# Single mutations in a nanobody modelled against a Eubacteriales polyketide cyclase

The starting design was a nanobody (VHH) that sat against a polyketide cyclase from Eubacteriales, mainly through CDR3 and CDR2.

Target sequence: MESMQKEIAKAFLQGVVTDKVREVYDLYTLPDFKHHNGFFSGDRESLLQGMIQSNEMFPNKKLTIKLAVAESPYVTVFSHVQITEGKEAAVVHIYRFKGEKIAEMWDISQEVSKDSPNKNGVF

Starting design: EVQLVESGGRLVRTGGSLRLSCAASGRTSSSYDFGWFRQAPGKEREVVAAIRSSDGNTWHADFVKGRFTISRDNAKNTVYLQMNSLKPEDTAVYYCAAGRIYAIYDKFNYWGQGTQVTVSS

A model of the two together, with the target as the first chain:
Amino acid sequence: MESMQKEIAKAFLQGVVTDKVREVYDLYTLPDFKHHNGFFSGDRESLLQGMIQSNEMFPNKKLTIKLAVAESPYVTVFSHVQITEGKEAAVVHIYRFKGEKIAEMWDISQEVSKDSPNKNGVF
Amino acid sequence: EVQLVESGGRLVRTGGSLRLSCAASGRTSSSYDFGWFRQAPGKEREVVAAIRSSDGNTWHADFVKGRFTISRDNAKNTVYLQMNSLKPEDTAVYYCAAGRIYAIYDKFNYWGQGTQVTVSS
């Protein structure tokens, strides 16, 4: 179960930054799916529309998963997102599953800065 | 609620310059991210440039790279698009938008009415 939930979370994240966003969203999320980010509405449809708009605005996003850990029903995925050339973010997504469907998502991000004093970077 | 009013669109010749303005008003309008979008006849609306309010970082689409610059005057709560080396393909209605930009999703909830830019040969 944990291994399958982890693979679904990865597939969902890779899919939502592409033209397959509606497909993977409908495939992997429950009808009452909700998310948590203080800047956005927390309902299923608002998040989907935000993802679609982001893909229209930034059609060449590249999401690279750096690690994923699971303790059922939760999966945490740490990702590098290159939004466009010169704009990058480190993002943590947390998913709560019911079986093989996503019920909830939390996310926290920070921008990747070239002028950081941290020699190890954000990854 | 945020209200956005664009101005500055007009007819200019190829190679010319133009500055668009977007006056933002309303409560907490200073905390939003802003973007300039454009829509040419028969084409889908596309993002031209964006600016994040939290750090002032800007982004410009590849098709305007080196020619257009987004900026913001916080004291006037006004966002600008400086357009240089204009080409006929820059002809479009330009829209100012306000919202939030995030890593894999964004939301622009507020839009201006648009201002027409026409670039003649």

Residues are numbered sequentially along each chain, not by an antibody scheme. All structures and binding effects were computed, so they are plausible estimates rather than measurements.

In CDR3, binder A103 and I104 lay against target V81, with I104 also reaching target V17 and H93. Binder Y102 and Y105 both hydrogen-bonded to target N37 and touched target F40, while binder D106 and F108 met the target helix carrying G50, S54 and M57. In CDR2, binder R52 formed a salt bridge with target E111, and binder W59 rested on target F58 and T84. Each variant was made from the current lead, initially this design, and compared with it.

## Variant 1: D106V

Binder D106, in CDR3, touched target S54 and shared a backbone hydrogen bond with target G50. With D106V in place, predicted binding was stronger than for the starting design, and this variant became the current lead.

Valine kept those contacts and added target Q53 and M57. A small nonpolar side chain probably suited this helix face better than a carboxylate, which is costly to remove from water.

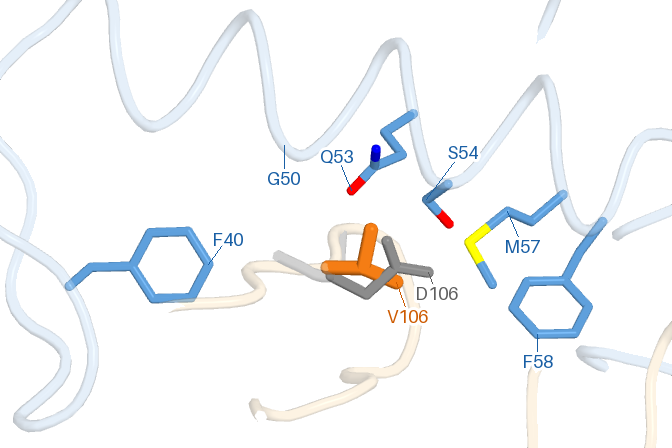
D106V beside target G50, Q53, S54 and M57, with the old side chain in gray, the new one in orange and target residues in blue. Here and below, any dashes link polar atoms that lie close in one sampled model; the description keeps to bonds found in a majority of the models.

## Variant 2: I104H

In the current lead, binder I104 of CDR3 lay against target V17 and V81. I104H impaired predicted binding and was not retained.

Histidine hydrogen-bonded to target H93 but left both valines, and binder Y102 lost its contacts with target N37 and F40. The new polar interaction apparently did not repay the loss of hydrophobic packing.

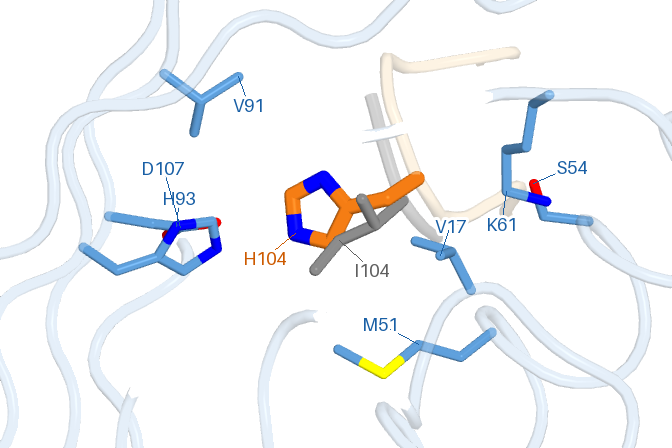
I104H with target V17, M51, V91 and H93.

## Variant 3: D55Y

Binder D55, in CDR2, formed a salt bridge with target K87 while lying near the like charge of target E111. Carrying D55Y, the binder was essentially unchanged in modelled binding, and aspartate was kept.

Tyrosine only grazed target E111. Removing the charge eliminated an attraction and a repulsion together, and the two effects may have cancelled.

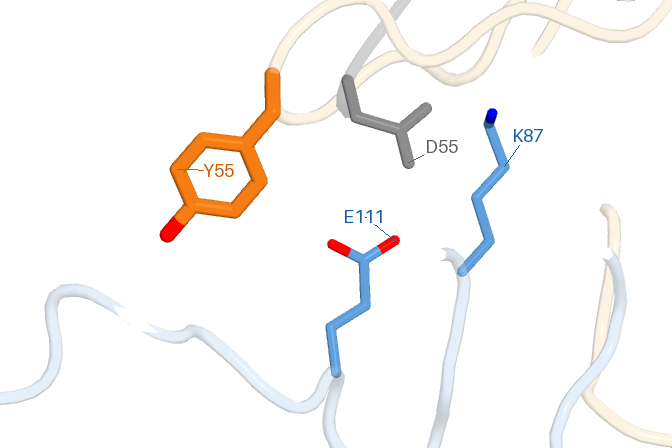
D55Y with target K87 and E111.

## Variant 4: N109V

Binder N109, late in CDR3, hydrogen-bonded to the backbone of target F39. With N109V in place, computed binding was about the same as for the current lead, which was retained.

Valine made no persistent contact with the target. The original hydrogen bond probably contributed little, as is common when water can take the place of a polar partner.

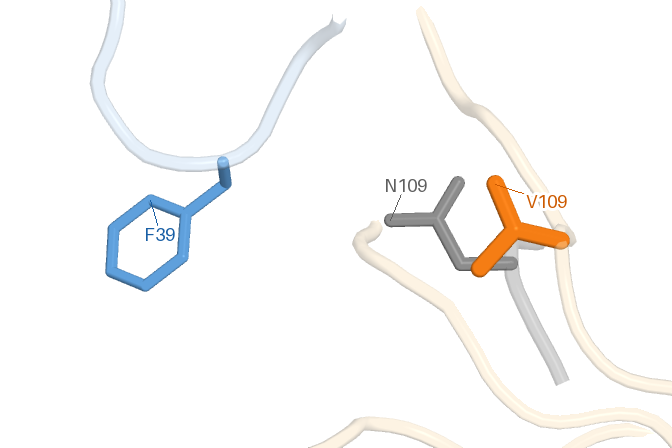
N109V next to target F39.

## Variant 5: R52F

Binder R52, in CDR2, was paired with target E111 in a salt bridge. R52F improved predicted binding and joined D106V in the current lead.

Phenylalanine lay against target K87, and binder S54 gained a hydrogen bond to that lysine. The ring may have offered a good surface for the lysine's hydrocarbon chain while removing a positive charge from its neighbourhood, outweighing the lost salt bridge.

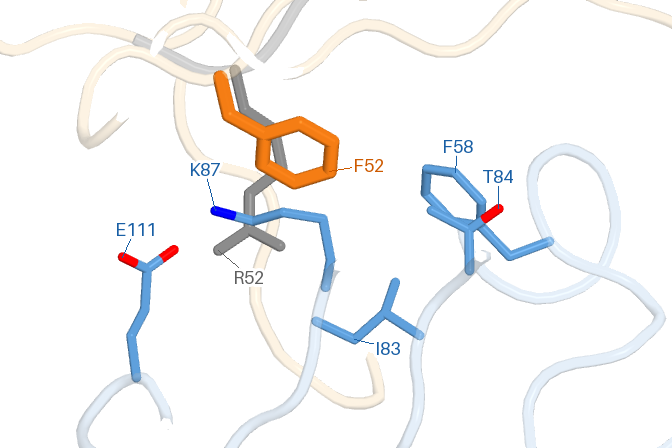
R52F among target F58, T84, K87 and E111.

## Variant 6: F52A

The newly introduced binder F52 rested on target K87. Carrying F52A, the binder was greatly impaired in predicted binding relative to the current lead, so phenylalanine stayed.

Alanine had no lasting target contact, and binder N57 also lost touch with target K87. Since alanine is uncharged too, the benefit of phenylalanine probably depended on its packing surface and not simply on removal of the arginine charge.

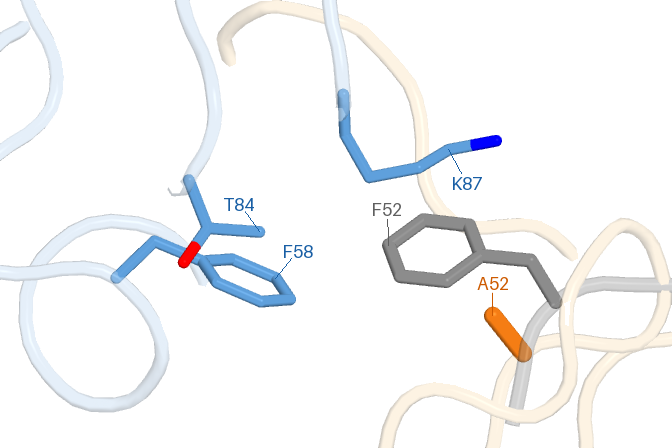
F52A with target F58, T84 and K87.

## Variant 7: Y105T

Binder Y105, in CDR3, hydrogen-bonded to target N37 and D107 and lay among target F40, L47, G50 and M51. With Y105T in place, modelled binding was about the same as for the current lead, and tyrosine was kept.

Threonine touched only target F40 and G50, while the backbone of binder I104 gained a hydrogen bond to target S54. That bond may have compensated in part, but the contacts do not fully explain why so much could be given up.

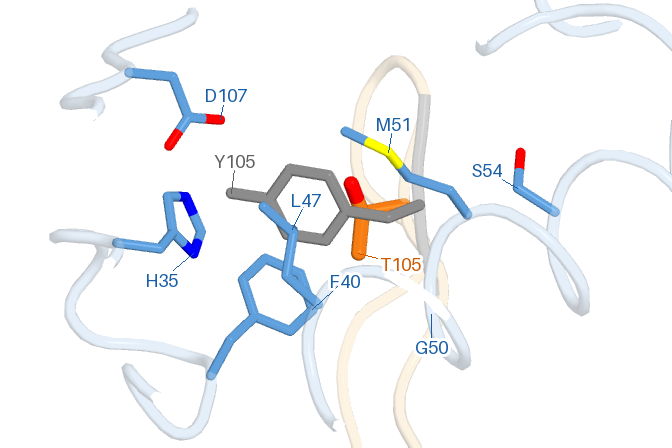
Y105T among target F40, L47, G50, M51 and D107.

## Variant 8: V106F

Binder V106 contacted target Q53, S54 and M57, with its backbone bonded to target G50. V106F sharply impaired predicted binding and was set aside.

Phenylalanine had the same partners as valine. Elsewhere, binder I104 gained contact with target M51 and binder N57 lost target K87. These changes hardly account for so large an effect, though the ring may have been too bulky to sit comfortably against the helix.

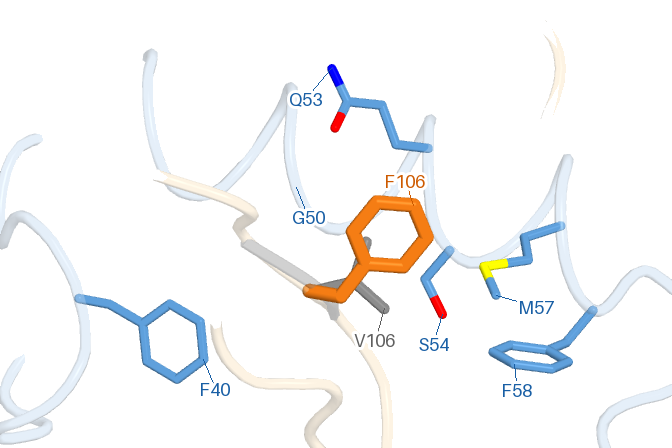
V106F beside target G50, Q53, S54 and M57.

## Variant 9: S54G

The binder's own S54, in CDR2, hydrogen-bonded to target K87 and E111. Carrying S54G, the binder showed little change in computed binding, and the current lead stood.

Glycine made no stable contact with the target. The serine's bonds to these flexible, charged side chains therefore seemed dispensable, which also argues against their being the main source of the gain from R52F.

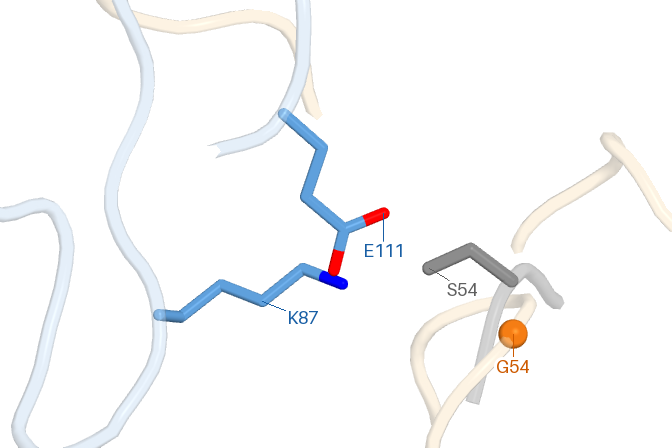
Binder S54G with target K87 and E111.

## Variant 10: D55N

Binder D55 still formed its salt bridge with target K87. With D55N in place, predicted binding was about level with that of the current lead, and the mutation was not carried forward.

Asparagine hydrogen-bonded to target E111 and to the backbone of target G86. Taken with D55Y, this suggested a tolerant position, where neither the charge nor a particular hydrogen bond mattered much.

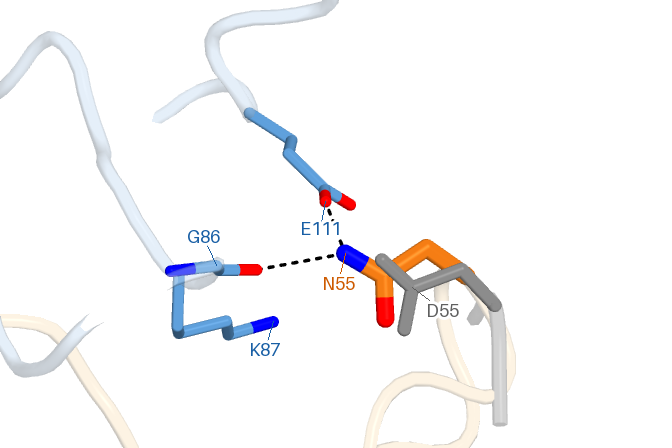
D55N with target G86, K87 and E111.

## Variant 11: I104H in the R52F/D106V background

Binder I104 now touched target H93 as well as V17 and V81. I104H lowered modelled affinity in this background too, and isoleucine was retained.

Histidine again bonded to target H93 at the expense of both valines, and binder W59 lost contact with target M57. The agreement between backgrounds supported a preference for a nonpolar side chain here, even with a hydrogen-bonding partner in reach.

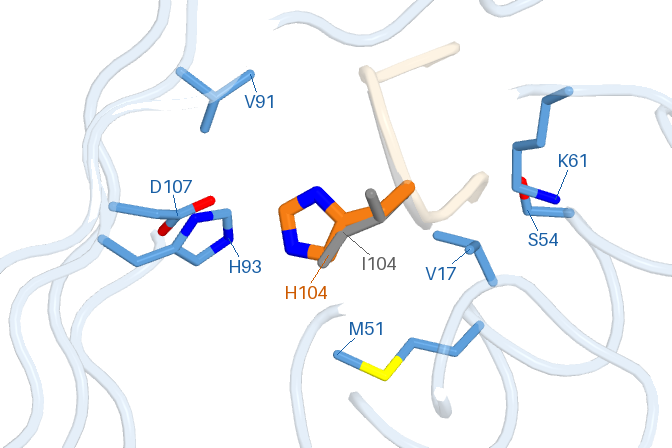
I104H with target V17, M51, V91 and H93.

## Variant 12: V106D

V106D restored the starting residue where binder V106 lay against target Q53, S54 and M57. Carrying this mutation, the binder was impaired in predicted binding, and valine stayed.

Aspartate gained a hydrogen bond to target Q53, but neither it nor binder W59 touched target M57. With valine ranked above both aspartate and phenylalanine, the site appeared to favor a side chain that was both nonpolar and compact.

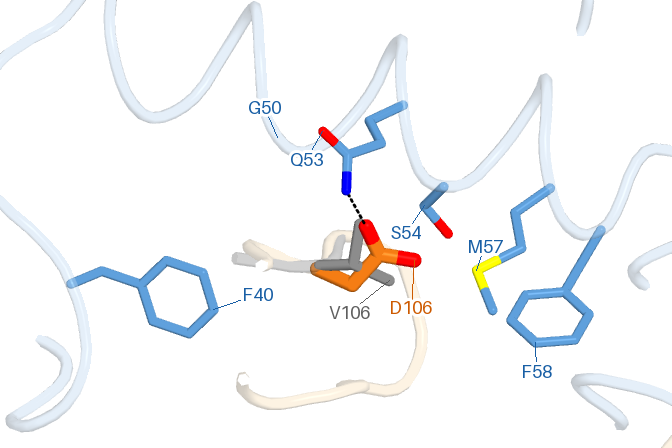
V106D beside target G50, Q53, S54 and M57.

## Variant 13: F108R

Binder F108, in CDR3, made only glancing contact with target Q53 and M57. With F108R in place, computed binding was weaker than for the current lead, which was kept.

Arginine hydrogen-bonded to target Q53, and contacts shifted elsewhere. Binder F37 replaced binder W59 against target M57, while binder A103 lost target V81. The phenylalanine may have helped to position CDR3 despite contributing little direct contact.

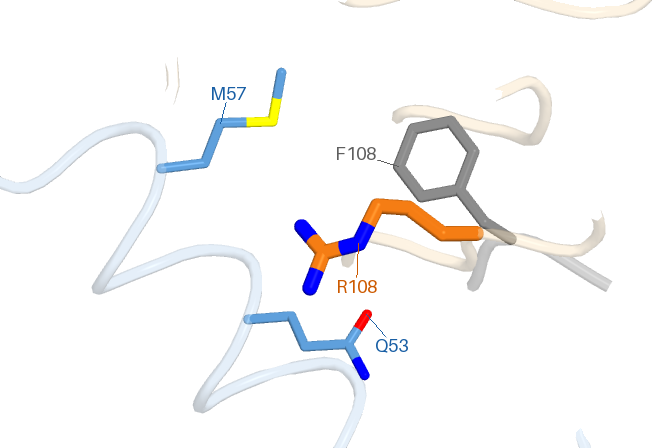
F108R with target Q53 and M57.

## Variant 14: I101F

Binder I101, in CDR3, rested against target F58. I101F weakened predicted binding and was not adopted.

Phenylalanine reached target M57 as well as F58, but binder V106 lost target M57 and binder N57 lost target K87. The larger ring may have displaced useful packing by its neighbours instead of adding to it.

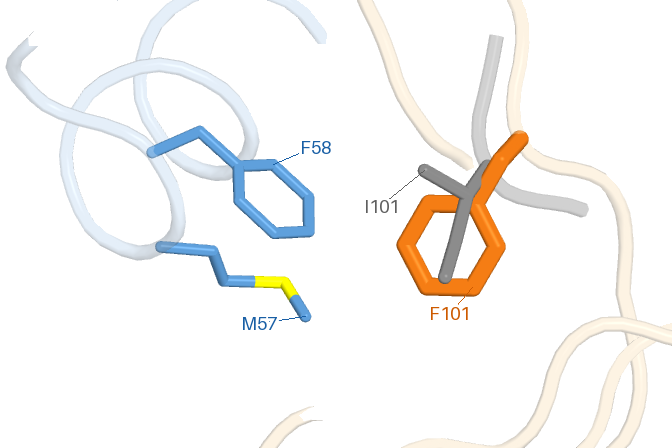
I101F with target M57 and F58.

## Variant 15: Y102F

Binder Y102, in CDR3, hydrogen-bonded to target N37 and lay against target loop residues N37, F39 and F40. Carrying Y102F, the binder was greatly improved in predicted binding and became the current lead.

Phenylalanine kept the packing without the hydrogen bond. Binder Y105 gained a hydrogen bond to target H93, and binder K107 reached target F39. Burying the hydroxyl may have cost more than its bond returned, and its removal may have let CDR3 settle more favorably.

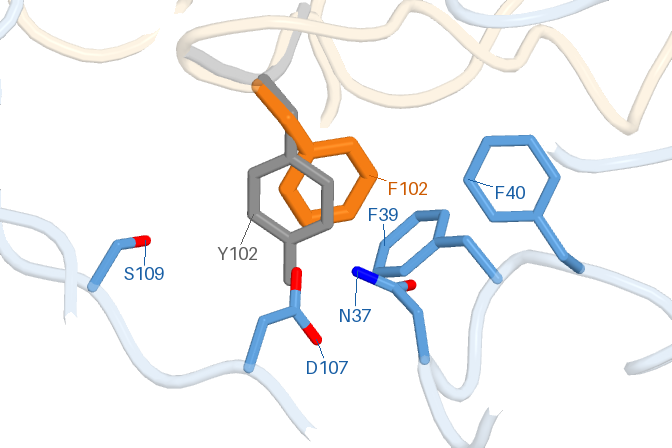
Y102F among target N37, F39, F40, D107 and S109.

## Variant 16: A103V

Binder A103, in CDR3, touched V81 on a target strand. With A103V in place, modelled binding was far weaker than for the current lead, so alanine was kept.

Valine additionally contacted target A89 and V91. However, binder I104 lost target V81, and binder Y105 exchanged its hydrogen bond to target H93 for one to target N37. The branched side chain probably crowded a tight space and shifted the adjoining loop residues.

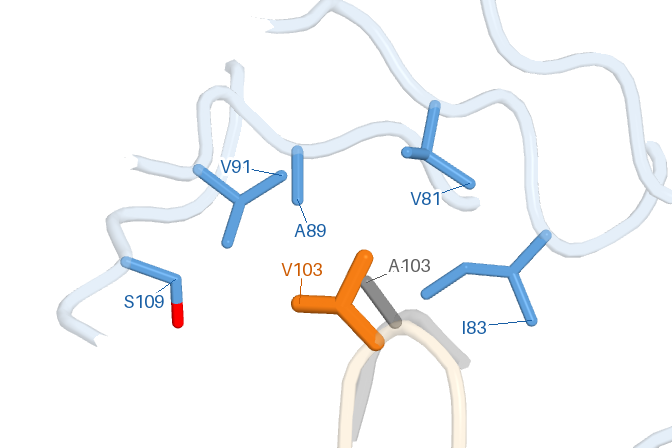
A103V among target V81, I83, A89 and V91.

## Variant 17: R100M

Binder R100, early in CDR3, lay against target F39. R100M impaired predicted binding, and arginine was retained.

Methionine also touched target F39, so the contacts did not explain the difference. A cation–π attraction between arginine and the aromatic ring is one possibility, as methionine could not supply it.

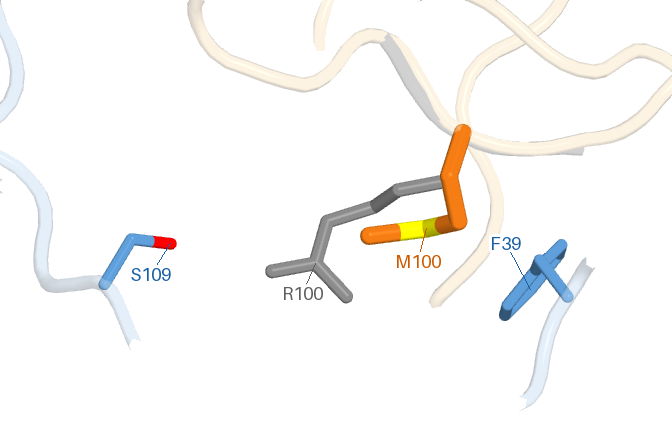
R100M with target F39 and S109.

## R52F/Y102F/D106V

The best design overall was variant 15, which carried R52F/Y102F/D106V. Its predicted binding was far stronger than that of the starting design, and its interface was modelled with confidence.

Final design: EVQLVESGGRLVRTGGSLRLSCAASGRTSSSYDFGWFRQAPGKEREVVAAIFSSDGNTWHADFVKGRFTISRDNAKNTVYLQMNSLKPEDTAVYYCAAGRIFAIYVKFNYWGQGTQVTVSS

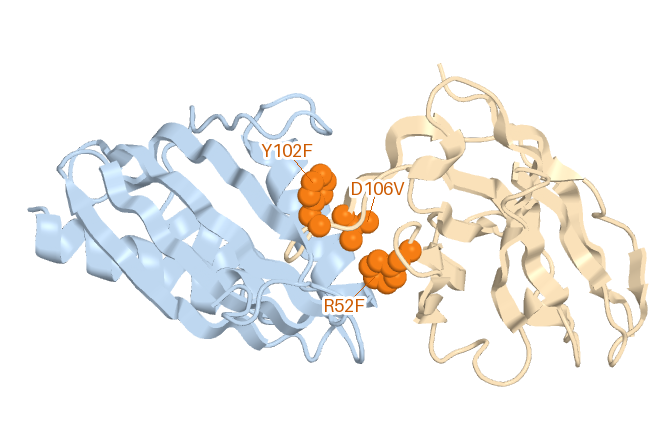
The final complex, with the target in pale blue, the binder in pale orange and the R52F/Y102F/D106V side chains as orange spheres.

The predictions favor a binder whose CDR3 presents closely fitted nonpolar side chains. That means phenylalanine at 102 against target N37, F39 and F40, a small alanine at 103 against target V81, isoleucine at 104 against target V17 and V81, and a compact valine at 106 on the target helix bearing Q53, S54 and M57. In CDR2, they favor an aromatic ring at 52 against target K87. Binder R100, I101 and F108 were each preferred to the one alternative examined, whereas binder positions 54, 55, 105 and 109 tolerated the mutations tried.

The predictions disfavor extra bulk at binder positions 101, 103 and 106, polar or charged replacements at 104, 106 and 108, a hydroxyl on the ring at 102, and truncation at 52. Against this target, they generally rewarded nonpolar side chains of suitable size more than additional hydrogen bonds or salt bridges.